The target, an MmcQ family protein from Bacillota, had this sequence: MFYNEIFDKNIFNSKLAIAYGFSKVGDYYILQSDIDVENFNVIVKIGKYSFEVNVIELPFNEEYILFNVSDSKGKFVSKIRRNVNELIEDIVKNCFTSLDYRKILLDYVKEKYGTIPEEPWEDNNHATIKTTNTKKWYGIFMSIPYKTLGLDKSGKIDVLNVKLNQELIENLIDKKHFFPAYHMNKKYWISIVLDSDVDLNLVKSLIDKSFKLVEKVKD

The starting binder, a nanobody, had this sequence: QWQLVESGGGLVQAGGSLRLSCTASGFTLSPGALGWYRQTAGNEREWVALIIIGGITDYADSVKGRFTISRDNAKNTVYLQMNSLKPEDTAVYYCTAKRHSPRRPAEIYWGQGTPVTVSS

Co-folded model of the target and the binder:
Amino acid sequence: MFYNEIFDKNIFNSKLAIAYGFSKVGDYYILQSDIDVENFNVIVKIGKYSFEVNVIELPFNEEYILFNVSDSKGKFVSKIRRNVNELIEDIVKNCFTSLDYRKILLDYVKEKYGTIPEEPWEDNNHATIKTTNTKKWYGIFMSIPYKTLGLDKSGKIDVLNVKLNQELIENLIDKKHFFPAYHMNKKYWISIVLDSDVDLNLVKSLIDKSFKLVEKVKD
Amino acid sequence: QWQLVESGGGLVQAGGSLRLSCTASGFTLSPGALGWYRQTAGNEREWVALIIIGGITDYADSVKGRFTISRDNAKNTVYLQMNSLKPEDTAVYYCTAKRHSPRRPAEIYWGQGTPVTVSS
């Protein structure tokens, strides 16, 4: 069973993985782990953007195929899945660096502009940044489904909306990291996907342009 | 308590063969990841071979094609077949067993070592 979506928000660190217990085998890293289920072991294979998990029943080393069937329901299958999920969470915590570009960018505007973000929705999914002078939004952070951006990918990604002039918006749109604004006026706003490949220095510069644009508003 | 005991080391001429054995007592090798390391005087231990569940094996580049790791779960033993031995293979060879569980450090158990000398 594959868990490749881990790479959407996490960067694999091979040095940490080896210290954790992984071994390098050719182009991939492999771990054999116990779980709190008698006569079962788990093999984890991590390759370039690949996270594969196999559950093995001892002593004949047969794959436990019910683990791979999404609609299998039973106390025992659920116990296996819970233990595998705990193992995966532990691996991500110790062998990956979490990508928290929202936190990095919020720290950036706090240091540079003294901005304290507001969370107007109780879901903790949105954060807004306002200028101190005009009290107007110069950025909105949110987590939205990839499908909302027209991408054929499951799950959610962090997005930042910023205000820019129209010419710059038109030059930036690439439908990879820069999209027409989600839920805001597309004439004046752009959506920036904050994935592992985005140019963070460019994003910071665009935040600065948004701040300057919004700060100069007269009445 | 975990214990690993190596055997099969000794003196051999270049081009010869040796088979190292490592037997576990106090635990079962079957669920463990197993390996061989070697050490020369004044140097750090160097990895030689790995075997895990499902028969997955890997080797250091310096020994590929000459060394073969295998396991016999019924005898609670791991083997290192060393063929086409060279003087640079001279070292103390250590067996290891690795156990991993979530939220615990990986446990690596070491044998006492078995010396191998390859004469030219």

The site centred on target strands carrying Val25, Ile30, Gln32 and Ile43, bordered by loop residue Asp34 and helical residues Tyr20, Leu87 and Asp90. The binder's CDR1 and CDR2 loops met the strands, while CDR3 reached toward the helices. Residues are numbered sequentially along each chain, without an antibody numbering scheme. All structures were computed, and every statement about binding is a prediction from a modelled interface.

## Design 1: Ile53Val + His100Tyr

Binder Ile53 lay against target Gln32, Ile43, Ile56, Leu58 and Asn61, while binder His100 hydrogen-bonded to target Tyr20, Ser33 and, through its backbone, Asp34. Predicted binding was greatly reduced, and the starting design remained the incumbent. No reliable complex emerged, so neither edit could be singled out.

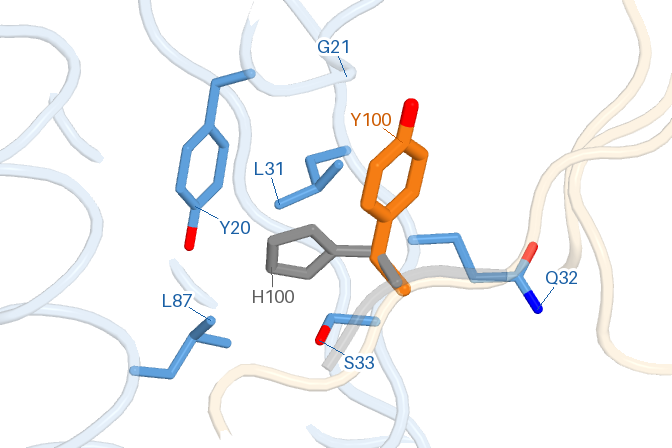
His100Tyr is shown near target Tyr20, Leu31 and Ser33, with the old side chain gray, the new one orange and target residues blue. Throughout, dashed lines are the polar contacts of just the one model drawn; the discussion ignores those that don't recur across predictions.

## Design 2: Gly54Ser + Pro102Asp

In the binder, Gly54 grazed target Asn61 and Pro102 rested on target Leu87. The pair underperformed the incumbent in silico. Asp102 still reached Leu87 but sat near target Glu86, suggesting charge repulsion. Ser54 only brushed target Ile43, and neighbouring binder Ile53 lost some packing.

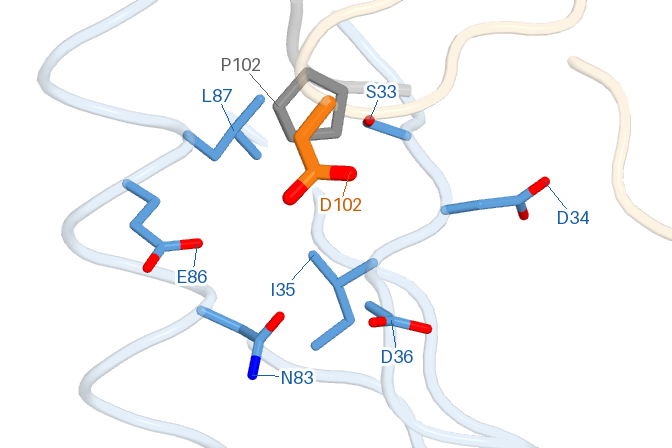
Pro102Asp is shown beside target Asp34, Glu86 and Leu87.

## Design 3: Pro31Tyr + Ile53Phe

Binder Pro31, in CDR1, and Ile53, in CDR2, both made backbone hydrogen bonds to target Gln32. With the aromatic replacements, predicted binding was reduced. Tyr31 traded its bond for packing on target Leu58, and Phe53 did not retain the contact with target Ile43. One or both rings may have been too bulky.

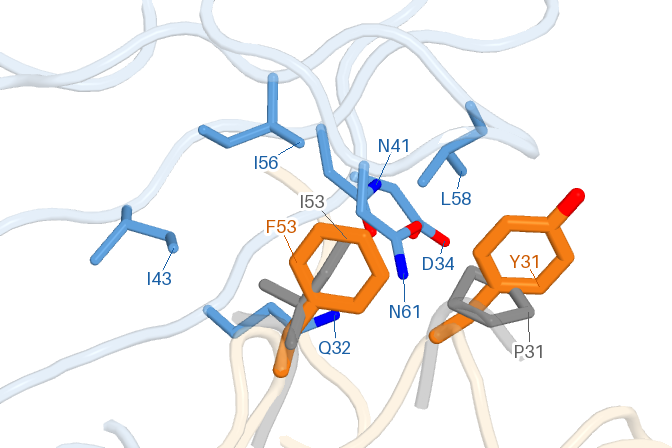
Pro31Tyr and Ile53Phe appear with target Gln32, Ile43 and Leu58.

## Design 4: Ile52Ser + Ala106Met

Binder Ile52 leaned on target Ile30, and Ala106, in CDR3, skimmed target Tyr20 and Gly21. This design underperformed in silico. Met106 settled against Gly21, but Ser52 gave up Ile30, and binder Ile53 lost target Ile56. Thinner hydrophobic packing across CDR2 may have contributed, although the methionine could also have been responsible.

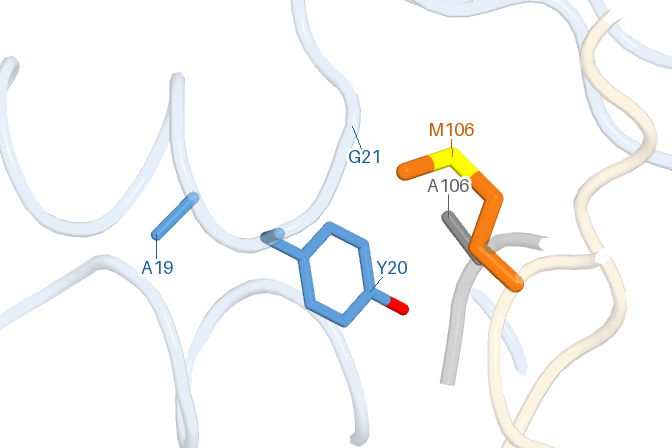
Ala106Met is drawn beside target Ala19, Tyr20 and Gly21.

## Design 5: Ile52Thr + His100Thr

Threonine replaced both binder Ile52, which touched target Ile30, and His100, which nestled among target Tyr20, Leu31 and Ser33. Predicted binding fell sharply, and no dependable bound arrangement was found. Threonine was probably too short to reproduce the packing and hydrogen bonds of the histidine ring, though its effect was not isolated.

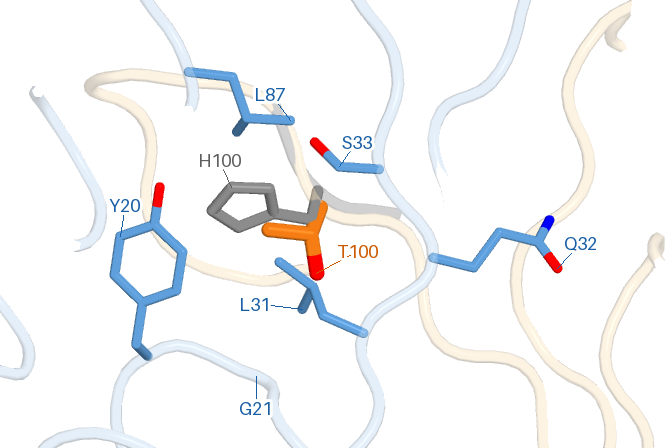
His100Thr is shown among target Tyr20, Leu31 and Ser33.

## Design 6: Ile53Ala + Gly54Leu

Binder Ile53 covered a patch including target Ile43 and Ile56, whereas Gly54 hardly reached target Asn61. The combination outperformed the incumbent in silico, and both edits were carried forward. Ala53 kept the backbone bond to target Gln32, while Leu54 packed against target Ile43, Asn54 and Ile56. Binder Pro31 lost its bond to Gln32. The hydrophobic bulk had moved one position along the loop, where it apparently fitted the strands better.

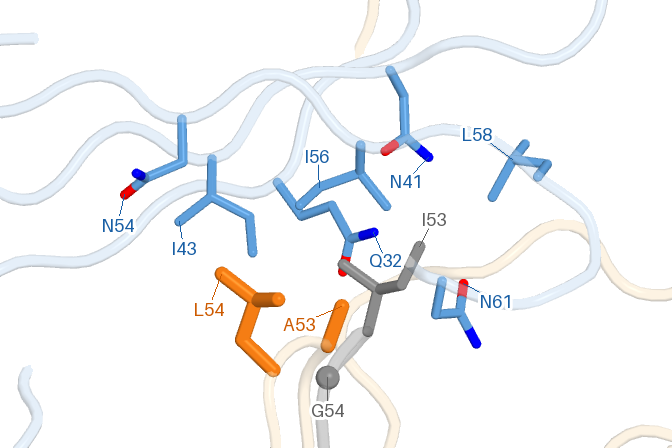
Ile53Ala and Gly54Leu appear with target Gln32, Ile43, Asn54 and Ile56.

## Design 7: Ile56Val + Arg103Ser

Binder Ile56 touched target Ile30, and Arg103 formed a salt bridge with target Glu86 and a backbone bond to target Asp90. Predicted binding was reduced. Ser103 retained only the backbone bond, and the shorter Val56 made no lasting contact. Either the lost packing or the lost charge pair could have mattered.

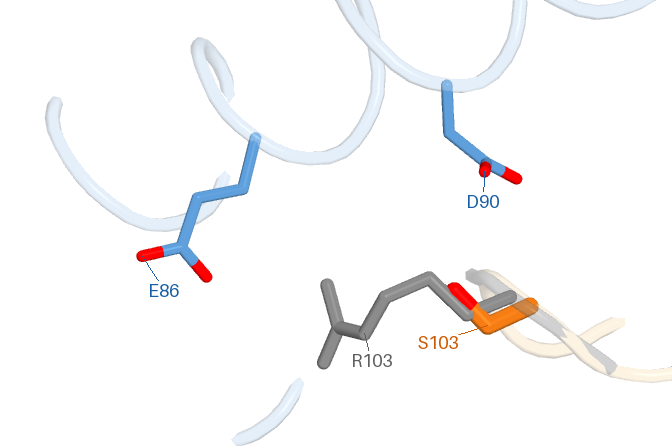
Arg103Ser is shown with target Glu86 and Asp90.

## Design 8: Asp58Leu + His100Tyr

Binder Asp58 lay on target Val25, while His100 bridged target Tyr20 and Ser33. The design underperformed by a wide margin in silico, yielding no credible complex. Every replacement of His100 shared this result despite different partner edits, suggesting that the site depended on histidine's particular size and hydrogen-bonding geometry.

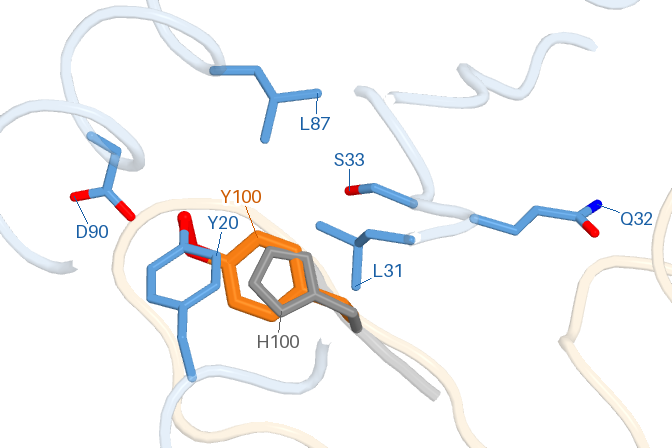
His100Tyr is drawn with target Tyr20, Ser33, Leu87 and Asp90.

## Design 9: Ile52Phe + Arg103Gly

Binder Ile52 contacted target Ile30, and Arg103 paired with target Glu86. Predicted binding improved, making this the new incumbent. Phe52 spanned target Ile30 and Leu31, and Gly103 preserved the backbone bond to target Asp90. Binder Ala53 gained packing on target Ile56, as did binder Pro102 on Asp90. The salt bridge was thus dispensable here, and the gain may have come from the broader ring, a more flexible CDR3, or both.

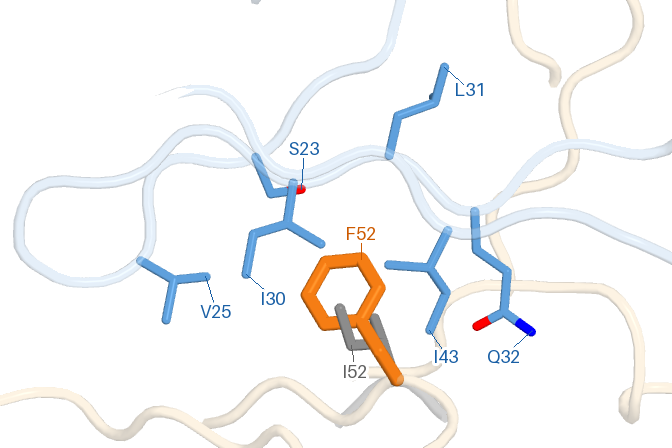
Ile52Phe is shown near target Val25, Ile30, Leu31 and Ile43.

## Design 10: Phe52Ala + Pro102Thr

Binder Phe52 covered target Ile30 and Leu31, while Pro102 met target Leu87 and Asp90. Predicted binding was essentially unchanged, and the incumbent stayed. Thr102 kept proline's contacts, but Ala52 only grazed the strands. The contacts did not explain why losing the ring cost so little.

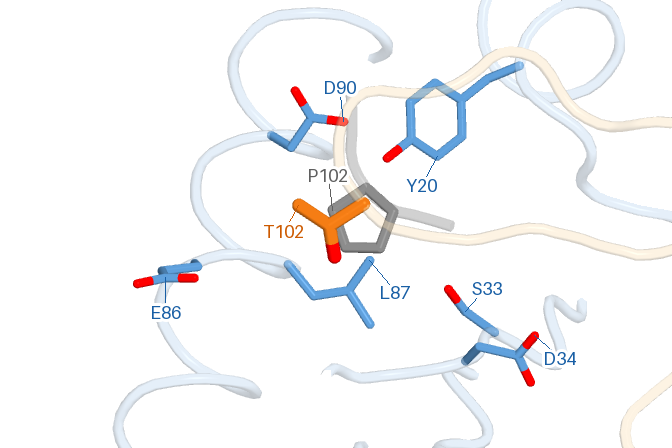
Pro102Thr appears beside target Glu86, Leu87 and Asp90.

## Design 11: Phe52Leu + Ile108Glu

Binder Phe52 lay across target Ile30 and Leu31, whereas Ile108, in CDR3, had no persistent target contact. A large reduction in predicted binding followed. Leu52 held only Ile30, Glu108 stayed out of contact, and binder Lys98 lost its hydrogen bond to the backbone of target Gly21. Since alanine had been tolerated at position 52, the new charge may have disturbed CDR3 indirectly.

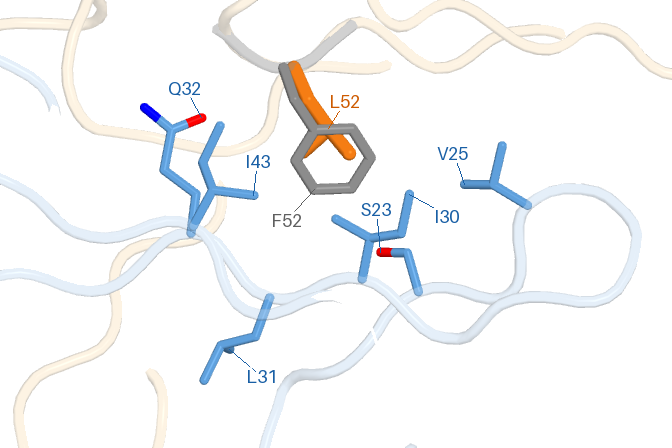
Phe52Leu is drawn with target Val25, Ile30 and Leu31.

## Design 12: Leu54Tyr + Ile56Val

Binder Leu54 sat against target Ile43, Asn54, Ile56 and Glu63, and binder Ile56 against target Ile30. This design strongly underperformed in silico. Tyr54 contacted target Ile30 and Ile43, leaving the rest of leucine's patch, while Val56 merely brushed target Val25. Binder Pro31 and Ala53 also changed partners. Tyrosine may have been too large, and valine again fell short of Ile30.

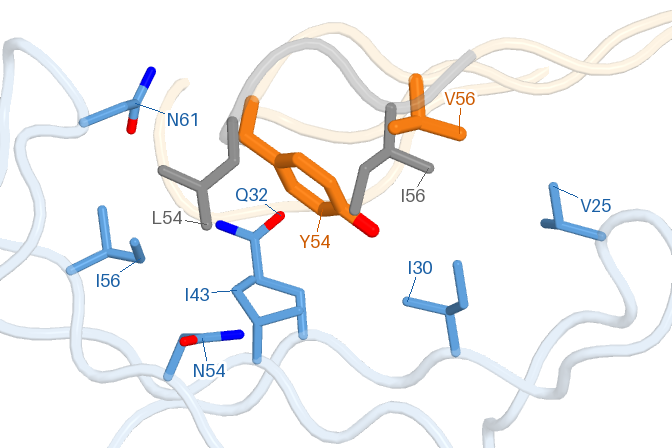
Leu54Tyr and Ile56Val are shown with target Val25, Ile30, Ile43 and Ile56.

## Design 13: Gly32Ser + Ala106Val

Both binder residues made only glancing contact, Gly32 with target Gln32 and Asn41, and Ala106 with target Tyr20 and Gly21. The design outperformed the incumbent in silico and replaced it. Val106 packed against Gly21, though Ser32 remained marginal. Elsewhere, binder Ser30 and Ser101 gained hydrogen bonds to target Gln32 and Asp34, respectively, and Phe52 reached target Val25. The modest added bulk may have helped seat the loops.

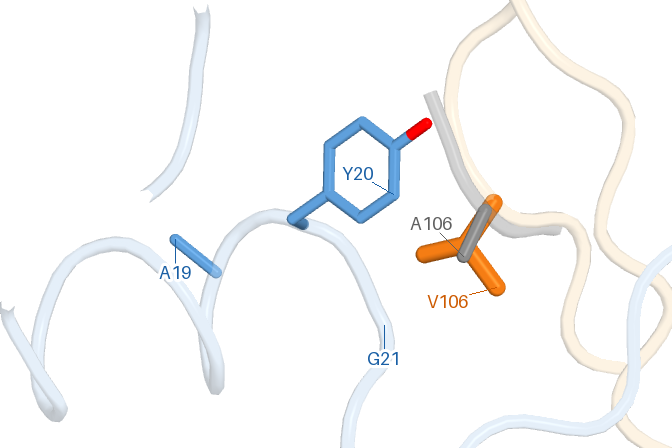
Ala106Val appears beside target Ala19, Tyr20 and Gly21.

## Design 14: Leu54Asn + Lys98Gln

Binder Leu54 touched target Asn54, Ile56 and Glu63, and Lys98 hydrogen-bonded to target Gly21 and Ser23. The result roughly matched the incumbent in silico and was not retained. Gln98 kept the Gly21 bond, and the binder's new Asn54 met target Ile43. New bonds from binder Ala53 and Asn73 to target Asn61 may have offset the losses.

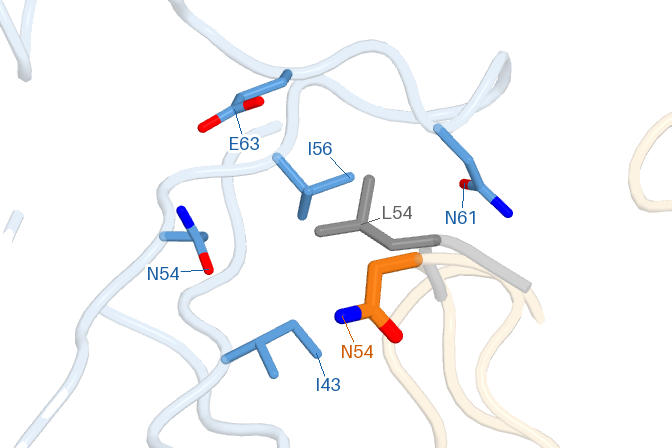
Leu54Asn is shown among target Ile43, Asn54, Ile56 and Glu63.

## Design 15: Ser101Thr + Pro102Ala

Binder Ser101 hydrogen-bonded to target Asp34, and Pro102 rested on target Leu87 and Asp90. Predicted binding was about the same, so the incumbent stood. Thr101 maintained the bond, presumably through its own hydroxyl, while Ala102 kept only Asp90. The Leu87 contact therefore appeared expendable.

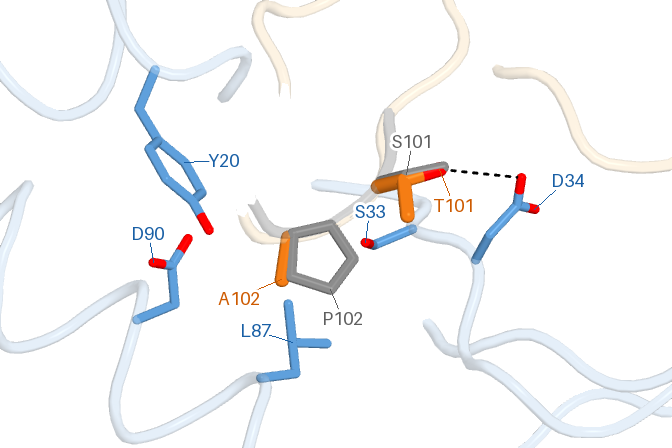
Ser101Thr and Pro102Ala are drawn with target Asp34, Leu87 and Asp90.

## Design 16: Ser32Ala + Ala53Gly

Binder Ser32 skimmed target Gln32, while Ala53 bonded to it through the backbone and touched target Ile43, Ile56 and Asn61. Trimming both left predicted binding effectively unchanged, and neither edit was kept. Ala32 still skimmed Gln32, and Gly53 retained the bond but lost the packing. Binder Leu54 picked up target Ile43, perhaps compensating.

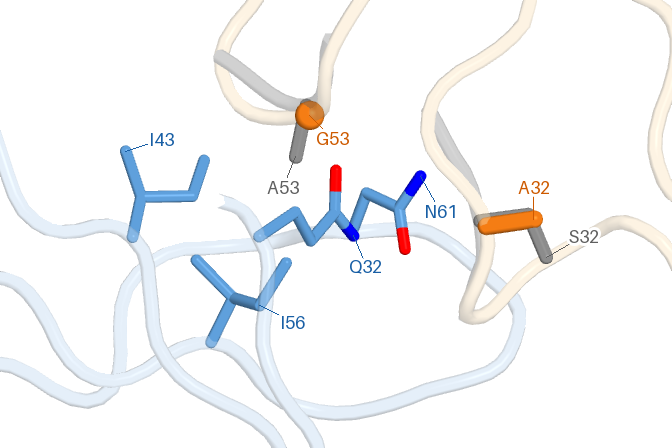
Ser32Ala and Ala53Gly appear with target Gln32, Ile43, Ile56 and Asn61.

## Design 17: Phe52Met + Gly103Pro

Binder Phe52 covered target Val25, Ile30, Leu31 and Ile43, and the Gly103 backbone bonded to target Asp90. In silico, the design was about level with the incumbent, which remained. Met52 held Ile30 and Ile43, while Pro103, lacking an amide hydrogen, lost the bond. Added packing by binder Leu54 and Ile56 on target Ile43 may have made up the difference.

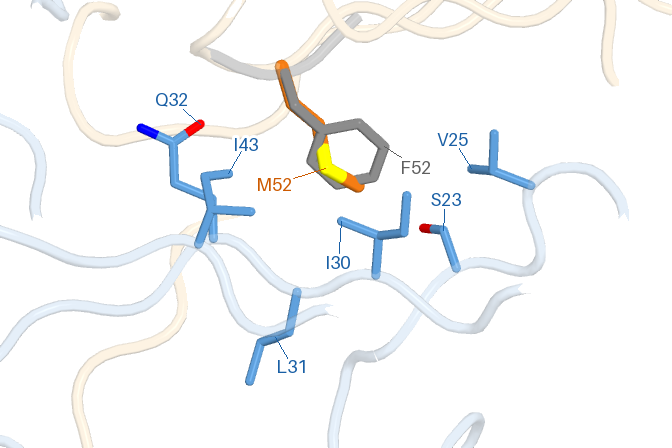
Phe52Met is shown near target Val25, Ile30, Leu31 and Ile43.

## The final design and the target's preferences

Design 13 ranked best overall, with predicted binding far better than that of the start. It carried Gly32Ser + Ile52Phe + Ile53Ala + Gly54Leu + Arg103Gly + Ala106Val.

Its sequence was: QWQLVESGGGLVQAGGSLRLSCTASGFTLSPSALGWYRQTAGNEREWVALIFALGITDYADSVKGRFTISRDNAKNTVYLQMNSLKPEDTAVYYCTAKRHSPGRPVEIYWGQGTPVTVSS

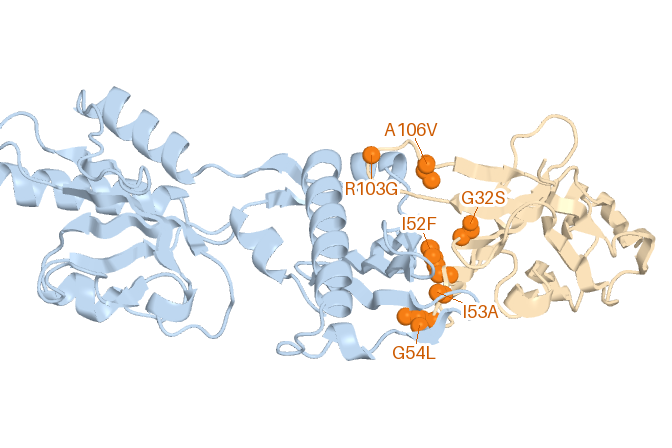
The final complex is shown with the target pale blue, the binder pale orange and side chains differing from the start as orange spheres.

Because edits came in pairs, preferences at single positions remained inferences. The predictions most consistently favored keeping binder His100 against target Tyr20 and Ser33. Around it lay a polar network: Arg99 paired with target Asp34, a hydroxyl at position 101 bonded to the same residue, and lysine or glutamine at 98 reached target Gly21. Small uncharged residues suited binder position 102, position 103 needed no positive charge, and valine fitted at 106.

On the target strands, the predictions favored a small binder residue at 53, its backbone bonded to target Gln32, beside a medium-sized one such as leucine at 54. Isoleucine at binder position 56 maintained contact with target Ile30. Phenylalanine at 52 gave the broadest packing, although designs with methionine or alanine there fared similarly.

The predictions argued against replacing His100, shortening binder Ile56, or introducing acidic residues at 102 or 108. They also disfavored the designs with large aromatic side chains at binder positions 31, 53 and 54.